The binder covered a surface where strands, loops and helix of a bacterial START-like domain-containing protein came together. This face of the target was rich in aspartate and glutamate, with a few hydrophobic side chains among them.

The target sequence was: MEDRIKYEMEFVIQSSPSLLYNYLSTPSGLSEWYADNVNSRGELFTFIWEGSEEQAKLLSKKTDERVKFRWMDDVDNEESYFFELRIQVDEITKDVSLMITDFADDEDEVEEGKMLWENMVSNLKQVLGST

The starting design, a 70-residue minibinder, was: QSEREQFISQFIQQAAEALRRNGPDDEEVEAIRRLLAQVEEQLGEDIELSTSVQVTLFFLRRLLRRRAAQ

Folding the sequences together gives this model.
């Protein structure tokens, strides 16, 4: 039986929720920060880094709030693994945060995954700062 | 970017393509695992990799690890 580790991250983002949502939920938006290129057909998203493809199924989305994916390698798994990009708005300050939920195979992969997310979100922040 | 990043990217593309075909046999998987170990050894401590290359290595390591766990 496979036991994966769920982890979460929070990043404060200088953006409106709707603009951020576009970068989280569309192939063109995701191509600006997450992958070198992204395309989709229906619920199937293809992410490309350095010419290598990784495919994920779009599980659900809610406008201005969240998008949830499952890597195609996991679609036949009995466990319901996923990664989720969620927008949280503080009720008082109105600060916008990107909340990330992801799964890793072991603690080393959690640490590497967090480093990769930090680098990608850094790209996202730079892209948003130039718009 | 660097000649080393180009070599690594080409290896990763070839390995990912091989692993995505109709299930490579155990010998092909083991050959890929050995080549990855050699690539990582050649990288040493002095090579900085782009985030995109690191992501491809992350997925290749994950795929190989999961095949070993069957």
């Amino acid at each position: 039986m496979e036991d994966r580790i769920k982890y979460e991250m929070e990043f404060v983002i200088q953006s409106s929720p709707s603009l951020l949502y576009n970068y989280l939920s569309t192939p063109s938006g995701l191509s600006e920060w997450y992958a070198d290129n992204v395309n989709s057909r229906g619920e199937l998203f293809t992410f490309i880094w350095e010419g290598s493809e990784e495919q994920a199924k779009l599980l659900s989305k809610k406008t201005d709030e969240r998008v949830k994916f499952r890597w195609m390698d996991d679609v036949d798994n009995e466990e319901s693994y996923f990664f989720e990009l969620r927008i949280q708005v503080d009720e008082i300050t109105k600060d916008v945060s990107l909340m990330i939920t992801d799964f890793a195979d072991d603690e080393d992969e959690v640490e590497e995954g967090k480093m990769l997310w930090e680098n990608m979100v850094s790209n996202l922040k730079q892209v948003l700062g130039s718009t | 970017q660097s000649e080393r990043e180009q070599f690594i990217s080409q290896f990763i593309q070839q390995a990912a393509e091989a692993l995505r075909r109709n299930g490579p046999d155990d010998e092909e998987v083991e050959a890929i695992r050995r080549l990855l170990a050699q690539v990582e050894e050649q990288l040493g401590e002095d090579i900085e990799l782009s985030t995109s290359v690191q992501v491809t290595l992350f997925f290749l390591r994950r795929l190989l690890r999961r095949r070993a766990a069957q």

All structures and binding outcomes here were computed predictions, and none was measured in an experiment.

The binder's third helix ran past target Trp49 and Leu116 and ended in a cluster of arginines facing acidic residues. Its first helix lay along the target stretch from Glu50 to Glu54. Each variant carried swaps in the binder and was compared with the template, the best design so far, which was initially the starting design.

The first variant had leucine in place of Ile12, aspartate in place of Ser50 and threonine in place of Phe58. Ile12, on the first helix, had grazed target Ser52, and Ser50, in a loop, had grazed target Glu50. Phe58, on the third helix, had rested against target Glu109, Glu112 and Leu116. Computed binding went down. Thr58 kept only target Glu112, now with a hydrogen bond, and Asp50 sat near target Glu50. Lost packing and charge repulsion were both plausible causes.

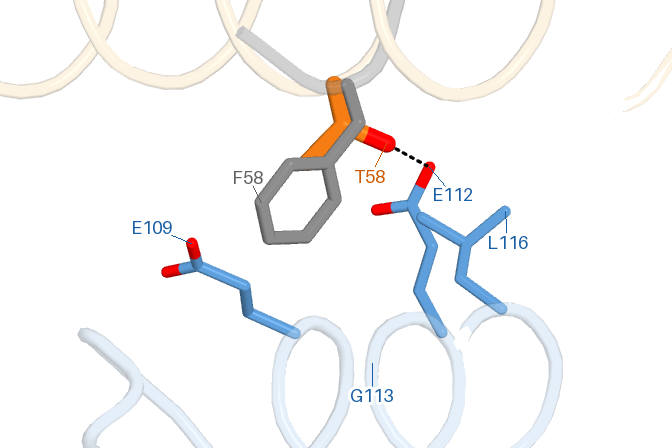
Threonine (orange) in place of Phe58 (gray), with target Glu109, Glu112 and Leu116 in blue. Only one of the repeated predictions is pictured each time, with dashes for its possible hydrogen bonds; some don't hold up in repeat predictions, and the text doesn't count them.

The next had lysine in place of Arg20, alanine in place of Ser52 and tyrosine in place of Phe58. Arg20, on the first helix, had formed a salt bridge with target Glu54, while binder Ser52, on the third, had hydrogen-bonded to target Asp36. Predicted binding was essentially unchanged, and the template stayed. Lys20 kept the bridge, Ala52 still touched target Trp49 and Glu50, and Tyr58 preserved the ring's packing while hydrogen-bonding to target Glu109. These conservative swaps apparently retained what mattered.

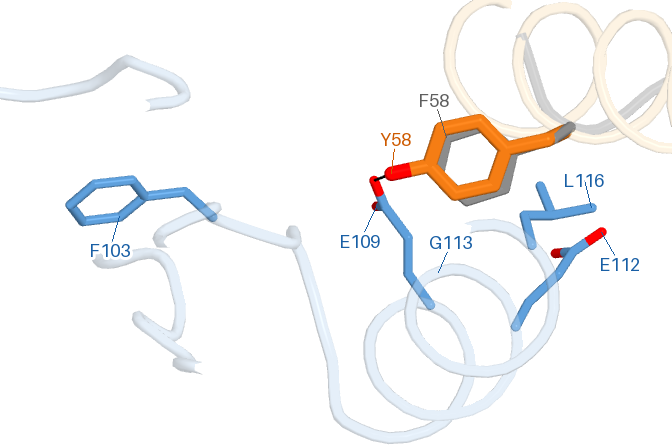
Tyrosine in place of Phe58, beside target Glu109, Glu112 and Leu116.

On the third helix, lysine in place of Val53 came with methionine in place of Gln54. Val53 had leaned on target Glu50, and Gln54 had brushed target Glu112, Met115 and Leu116. Computed binding held about level. Lys53 lay against target Glu50 without a salt bridge and Met54 remained peripheral, so neither seemed to add much.

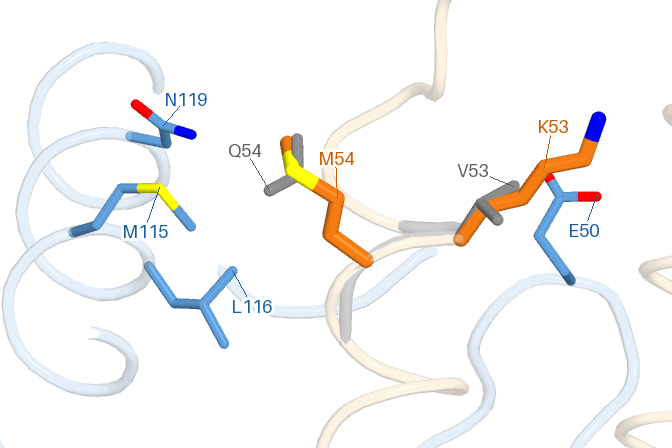
Methionine in place of Gln54 and lysine in place of Val53, with target Glu50, Met115, Leu116 and Asn119.

A first-helix variant put leucine in place of Gln13, glycine in place of Ala15 and lysine in place of Arg20. Gln13 had hydrogen-bonded to the backbone of target Glu50, Ala15 had no lasting contact, and Arg20 had paired with target Glu54. There was no clear predicted gain or loss. Leu13 settled against target Gly51 and Ser52, and Lys20 added a hydrogen bond to the backbone of target Glu53. Glycine, which tends to destabilize helices, may have offset any benefit.

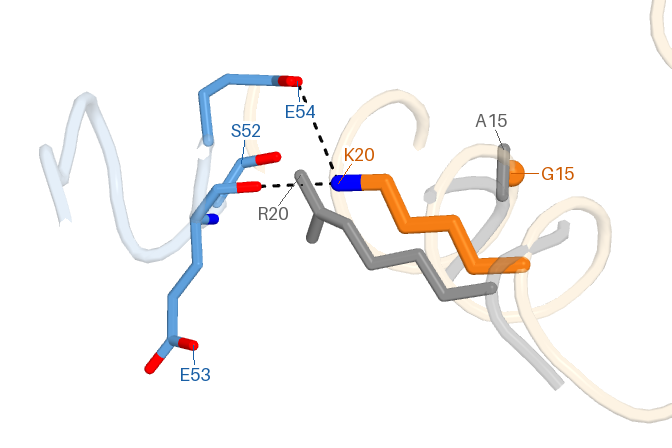
Lysine in place of Arg20 and glycine in place of Ala15, with target Ser52, Glu53 and Glu54.

Arginine in place of Gln54 and leucine in place of Phe58 altered a glancing contact and a firm one with target Leu116. Predicted binding stayed about the same. Leu58 packed only against target Glu109, but Arg54 now covered target Leu116, perhaps compensating for the missing ring.

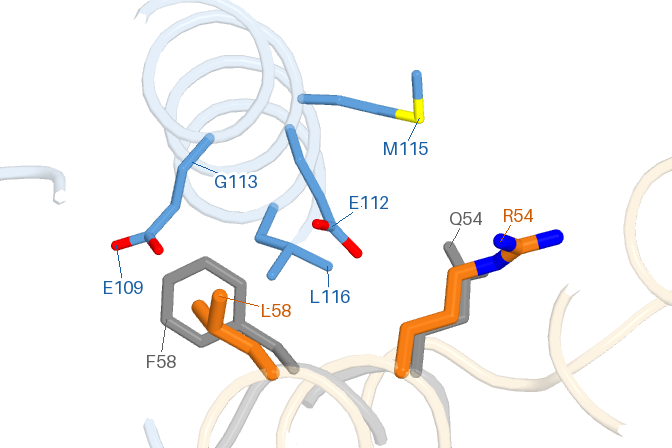
Leucine in place of Phe58 and arginine in place of Gln54, with target Glu109, Glu112 and Leu116.

Another variant had histidine in place of Ser9, tryptophan in place of Phe59 and histidine in place of Arg62. Ser9, on the first helix, had hydrogen-bonded to target Glu50. On the third, Phe59 had contacted target Trp49, Glu54 and Trp71, and Arg62 had bonded to target Glu109 and the backbone of target Phe103. The result was a predicted loss. His9 still reached target Glu50, but Trp59 lost target Trp49, and His62 made only a hydrogen bond to target Glu109. Extra bulk at 59 or the missing salt bridge at 62 could have been responsible.

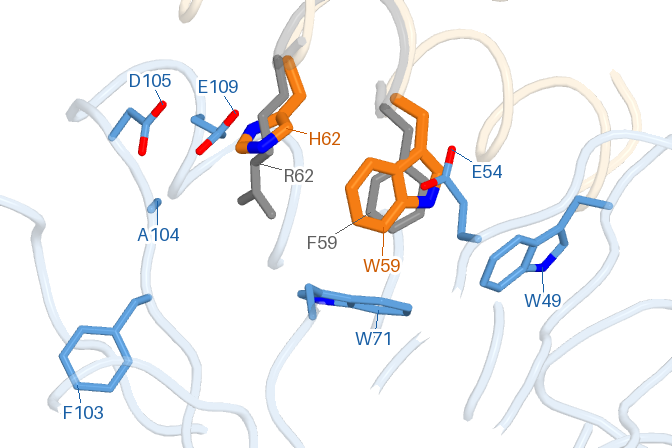
Tryptophan in place of Phe59 and histidine in place of Arg62, with target Trp49, Glu54, Trp71 and Glu109.

Isoleucine in place of Gln13, asparagine in place of Val55 and histidine in place of Arg61 followed. Gln13 had bonded to the target backbone, while on the third helix Val55 had sat against target Trp49 and Leu116 and Arg61 had bridged to target Glu112. Computed binding went down sharply. The binder could not be placed reliably, so its contacts were unknown. A polar amide on a hydrophobic patch and the removal of a positive charge were both reasonable suspects.

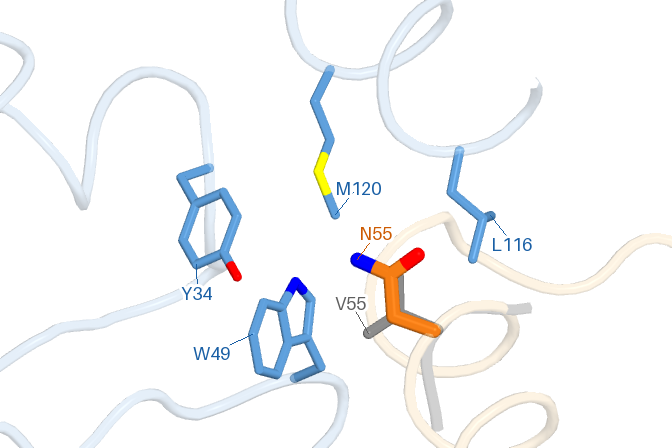
Asparagine in place of Val55, overlaid on the template's pose, with target Tyr34, Trp49, Leu116 and Met120.

The next variant put aspartate in place of Ser9, glutamine in place of Arg61 and alanine in place of Arg66. The first two had engaged target Glu50 and Glu112, and Arg66 had bridged to target Asp74 and Asp105, despite lying near target Arg4. Predicted binding was greatly reduced. Asp9 faced the like charge of target Glu50, Gln61 hardly reached target Glu112, and Ala66 had no stable partner. Every swap made the binder more negative, which probably suited this acidic surface poorly.

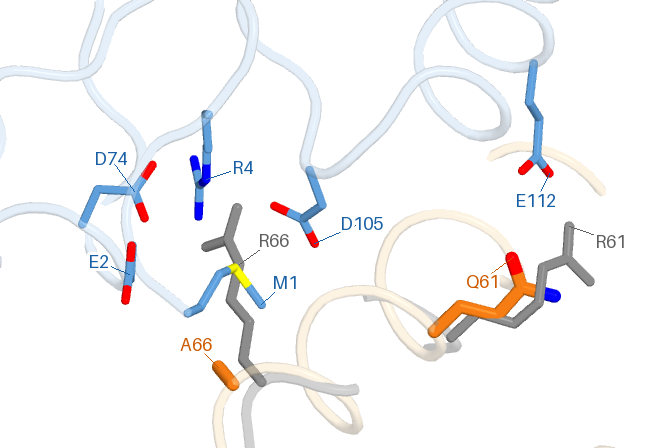
Alanine in place of Arg66 and glutamine in place of Arg61, with target Arg4, Asp74, Asp105 and Glu112.

Tyrosine in place of Phe58 and histidine in place of Arg66 changed the ring on the target helix and the partner of target Asp74 and Asp105. Computed binding scarcely moved. Tyr58 again kept the packing, and His66 hydrogen-bonded to target Asp105. A polar contact seemed sufficient at 66, at least alongside the tyrosine.

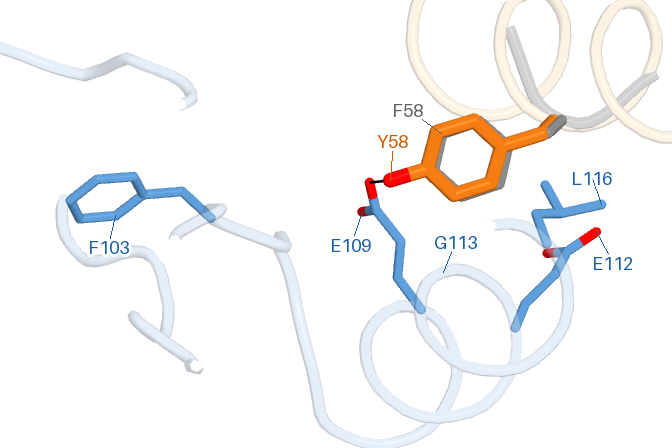
Tyrosine in place of Phe58, with target Phe103, Glu109, Glu112 and Leu116.

Then came lysine in place of Phe58, alanine in place of Arg62 and threonine in place of Arg66. The old residues had supplied packing on the target helix and salt bridges to target Glu109, Asp74 and Asp105. Predicted binding was reduced. Lys58 only skimmed target Glu112 and Leu116, and neither Ala62 nor Thr66 held a contact. The added lysine apparently could not replace the ring and the arginines.

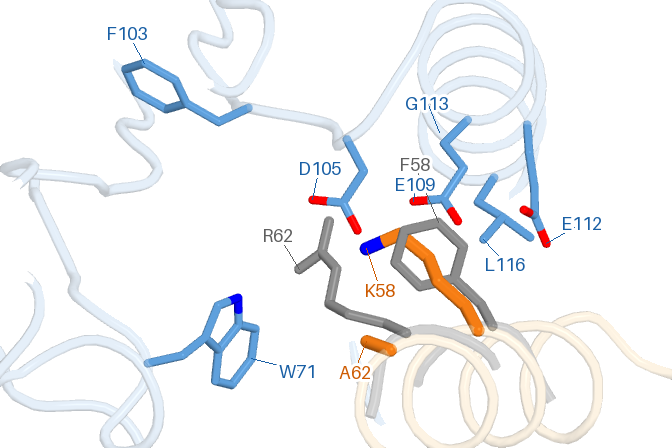
Lysine in place of Phe58 and alanine in place of Arg62, with target Phe103, Glu109, Glu112 and Leu116.

Tyrosine in place of Arg61 and glutamate in place of Arg62 changed salt-bridge partners of target Glu112 and Glu109. A large predicted loss followed, and no dependable bound arrangement emerged. The likely reason was electrostatic, since positive charges were gone and a carboxylate occupied a position that had faced an acid.

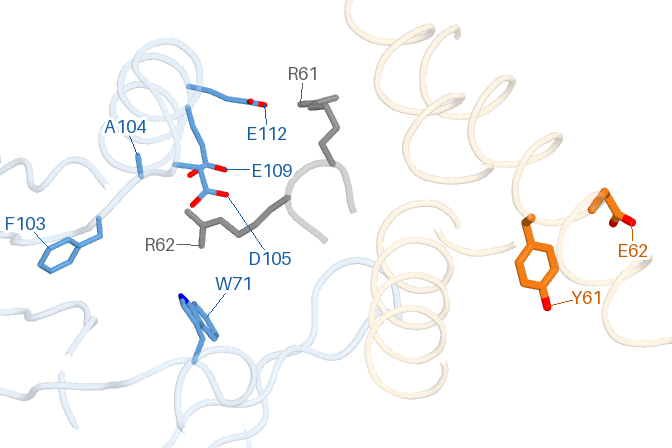
Glutamate in place of Arg62 and tyrosine in place of Arg61, overlaid on the template's pose, with target Asp105, Glu109 and Glu112.

Histidine in place of binder Ser52 was paired with lysine in place of Phe59. Both old residues had touched target Trp49, and the serine had also bonded to target Asp36. Computed binding went far down. Lys59 still touched target Trp49 and gained a salt bridge to target Glu54, but His52 kept only target Glu50, and binder Val53 and Thr56 lost their packing. Histidine may have been too bulky, or lysine costly to bury beside an aromatic ring.

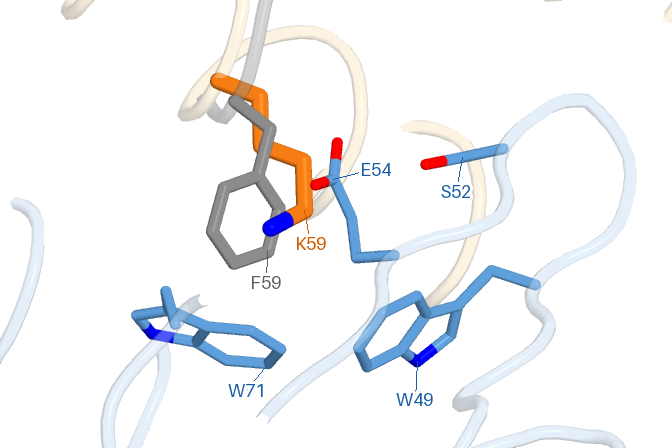
Lysine in place of Phe59, with target Trp49, Ser52, Glu54 and Trp71.

Threonine in place of Ser9 and lysine in place of Ser50 altered a hydrogen bond and a faint contact with target Glu50. Predicted binding was about unchanged, leaving the starting design as the template. Lys50 formed a salt bridge with that glutamate, while Thr9 merely lay against it. Binder Ser52 also switched its hydrogen bond from target Asp36 to target Glu50, so gains and losses may have cancelled.

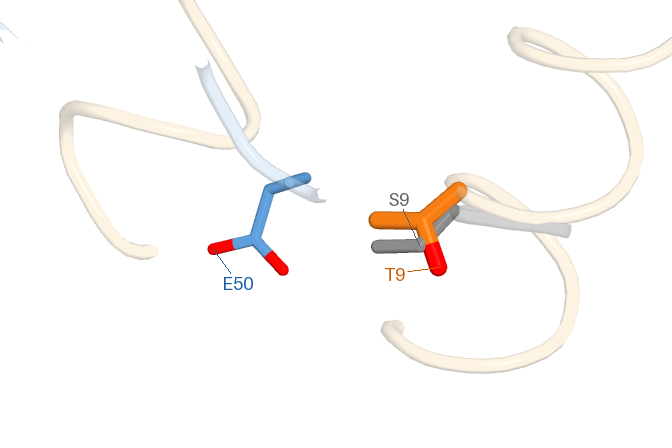
Threonine in place of Ser9, beside target Glu50.

Another variant combined lysine in place of Ser9, leucine in place of Gln13 and lysine in place of Arg20. The old residues had hydrogen-bonded to target Glu50 or, for Arg20, bridged to target Glu54. Computed binding went up, and this variant became the template. Lys9 formed a salt bridge with target Glu50, and Leu13 rested against the same residue. Lys20 kept its bridge and hydrogen-bonded to target Ser52 and the backbone of target Glu53. Because Leu13 and Lys20 had earlier brought no gain, Lys9 was a likely contributor, although Gly15 in that earlier variant clouded the comparison.

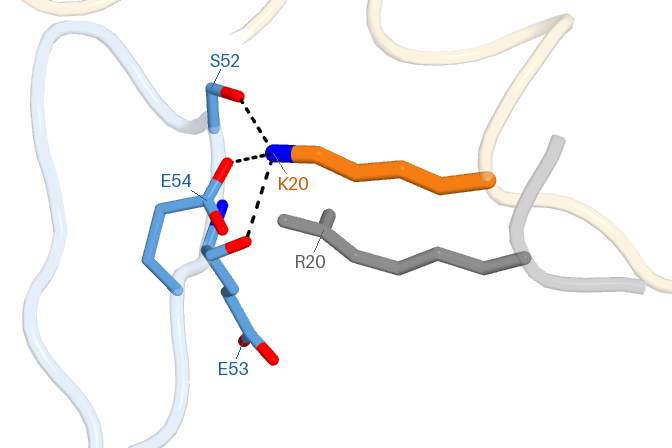
Lysine in place of Arg20, with target Ser52, Glu53 and Glu54.

This template received serine in place of Thr51, alanine in place of Arg62 and lysine in place of Arg65, all on the third helix. Thr51 had grazed target Asn119 and Met120, Arg62 had held target Phe103 and Glu109, and Arg65 had bridged to target Asp105, Asp106 and Glu109. Predicted binding was much reduced. Ser51 and Ala62 made little or no contact, and Lys65 lost the bridge to target Asp105. A thinner network of charge pairs was the probable cause.

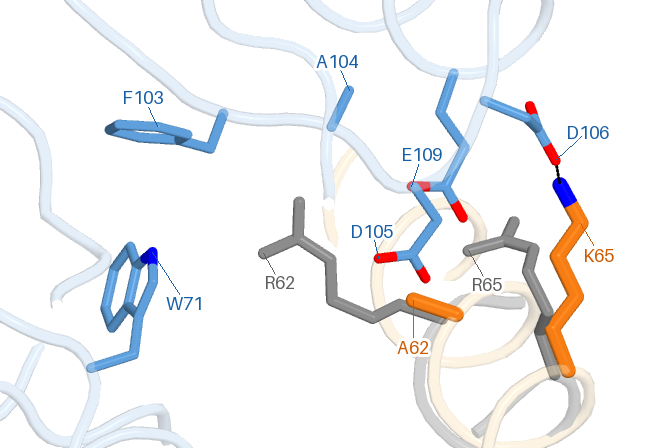
Lysine in place of Arg65 and alanine in place of Arg62, with target Phe103, Asp105, Asp106 and Glu109.

Next came valine in place of Thr56 and valine in place of Phe59. In the template, Thr56 had hydrogen-bonded to the backbone of target Trp49, and Phe59 had lain against target Trp49, Glu54 and Trp71. Predicted binding was improved, and both swaps entered the template. Val56 packed against target Trp49 and Ser52, while Val59 touched only target Glu54. Nonpolar packing at 56 and less bulk at 59 may have seated the helix better, though the contacts alone did not explain the gain, and neither swap was tested separately.

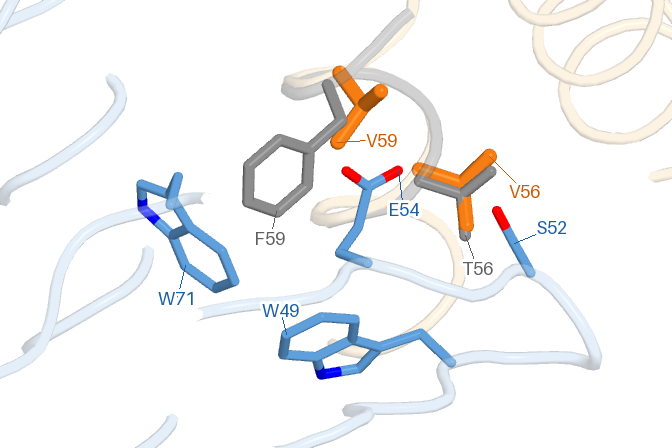
Valines in place of Phe59 and Thr56, with target Trp49, Ser52, Glu54 and Trp71.

A further variant had leucine in place of Phe11, glutamate in place of Gln14 and alanine in place of Val55. The first two, on the first helix, had made no lasting target contact, whereas Val55 had touched target Trp49 and Leu116. Computed binding remained roughly level, and the swaps were not kept. Ala55 reached both of those residues, suggesting that a smaller nonpolar group could serve.

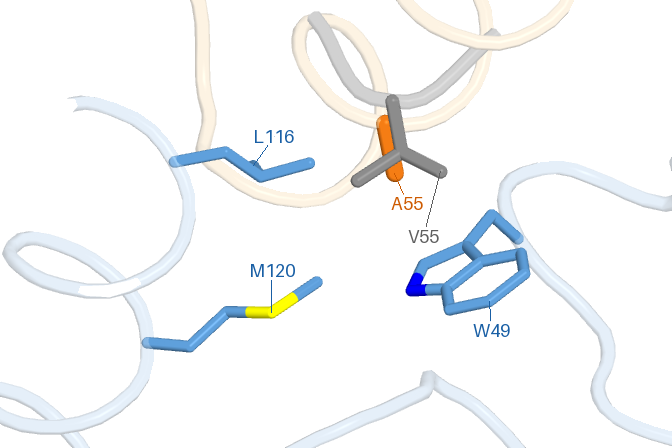
Alanine in place of Val55, with target Trp49, Leu116 and Met120.

Isoleucine in place of Lys9, arginine in place of Lys20 and valine in place of Arg66 changed salt-bridge partners of target Glu50, Glu54 and Asp105, respectively. The outcome was a predicted loss. Arg20 bridged to target Glu54 and Asp73, but Ile9 and Val66 found no steady partners, and binder Arg65 lost target Asp106. The missing charge pairs probably outweighed the new one.

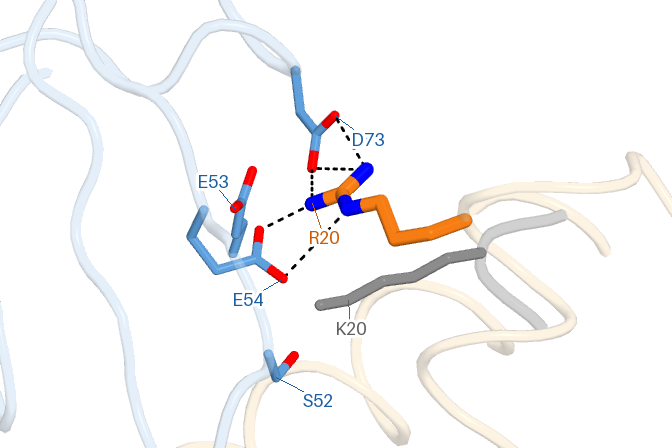
Arginine in place of Lys20, with target Ser52, Glu53, Glu54 and Asp73.

The best design overall therefore carried Lys9, Leu13, Lys20, Val56 and Val59. Its predicted binding was greatly improved over the start, and its interface was modelled with confidence.

Its sequence was: QSEREQFIKQFILQAAEALKRNGPDDEEVEAIRRLLAQVEEQLGEDIELSTSVQVVLFVLRRLLRRRAAQ

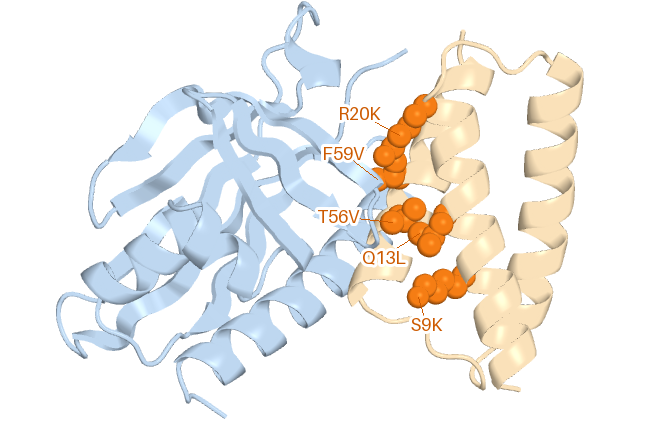
The whole final complex, with the target pale blue, the binder pale orange and side chains that differ from the start as orange spheres.

For this target, the predictions favored a compact nonpolar center flanked by positive charge, although swaps always came in groups and individual roles remained inferences. On the binder's first helix, they favored lysines at 9 and 20 facing target Glu50 and Glu54, with leucine at 13 between them. On the third, they favored small residues near target Trp49: serine or alanine at 52, valine or alanine at 55, and valines at 56 and 59. Position 58 suited an aromatic ring against the target helix, with leucine tolerated alongside Arg54. Arginines at 61, 62 and 65 engaged target Glu112, Glu109, Asp105 and Asp106, while 66 suited a side chain able to bond to target Asp105.

The changes to avoid were those that accompanied predicted losses: acidic residues near target Glu50 or Glu109, histidine at binder position 52, asparagine at 55, threonine or lysine at 58, tryptophan or lysine at 59, and short side chains at 66. Every variant that gave up binder Arg61 or Arg62 had reduced computed binding.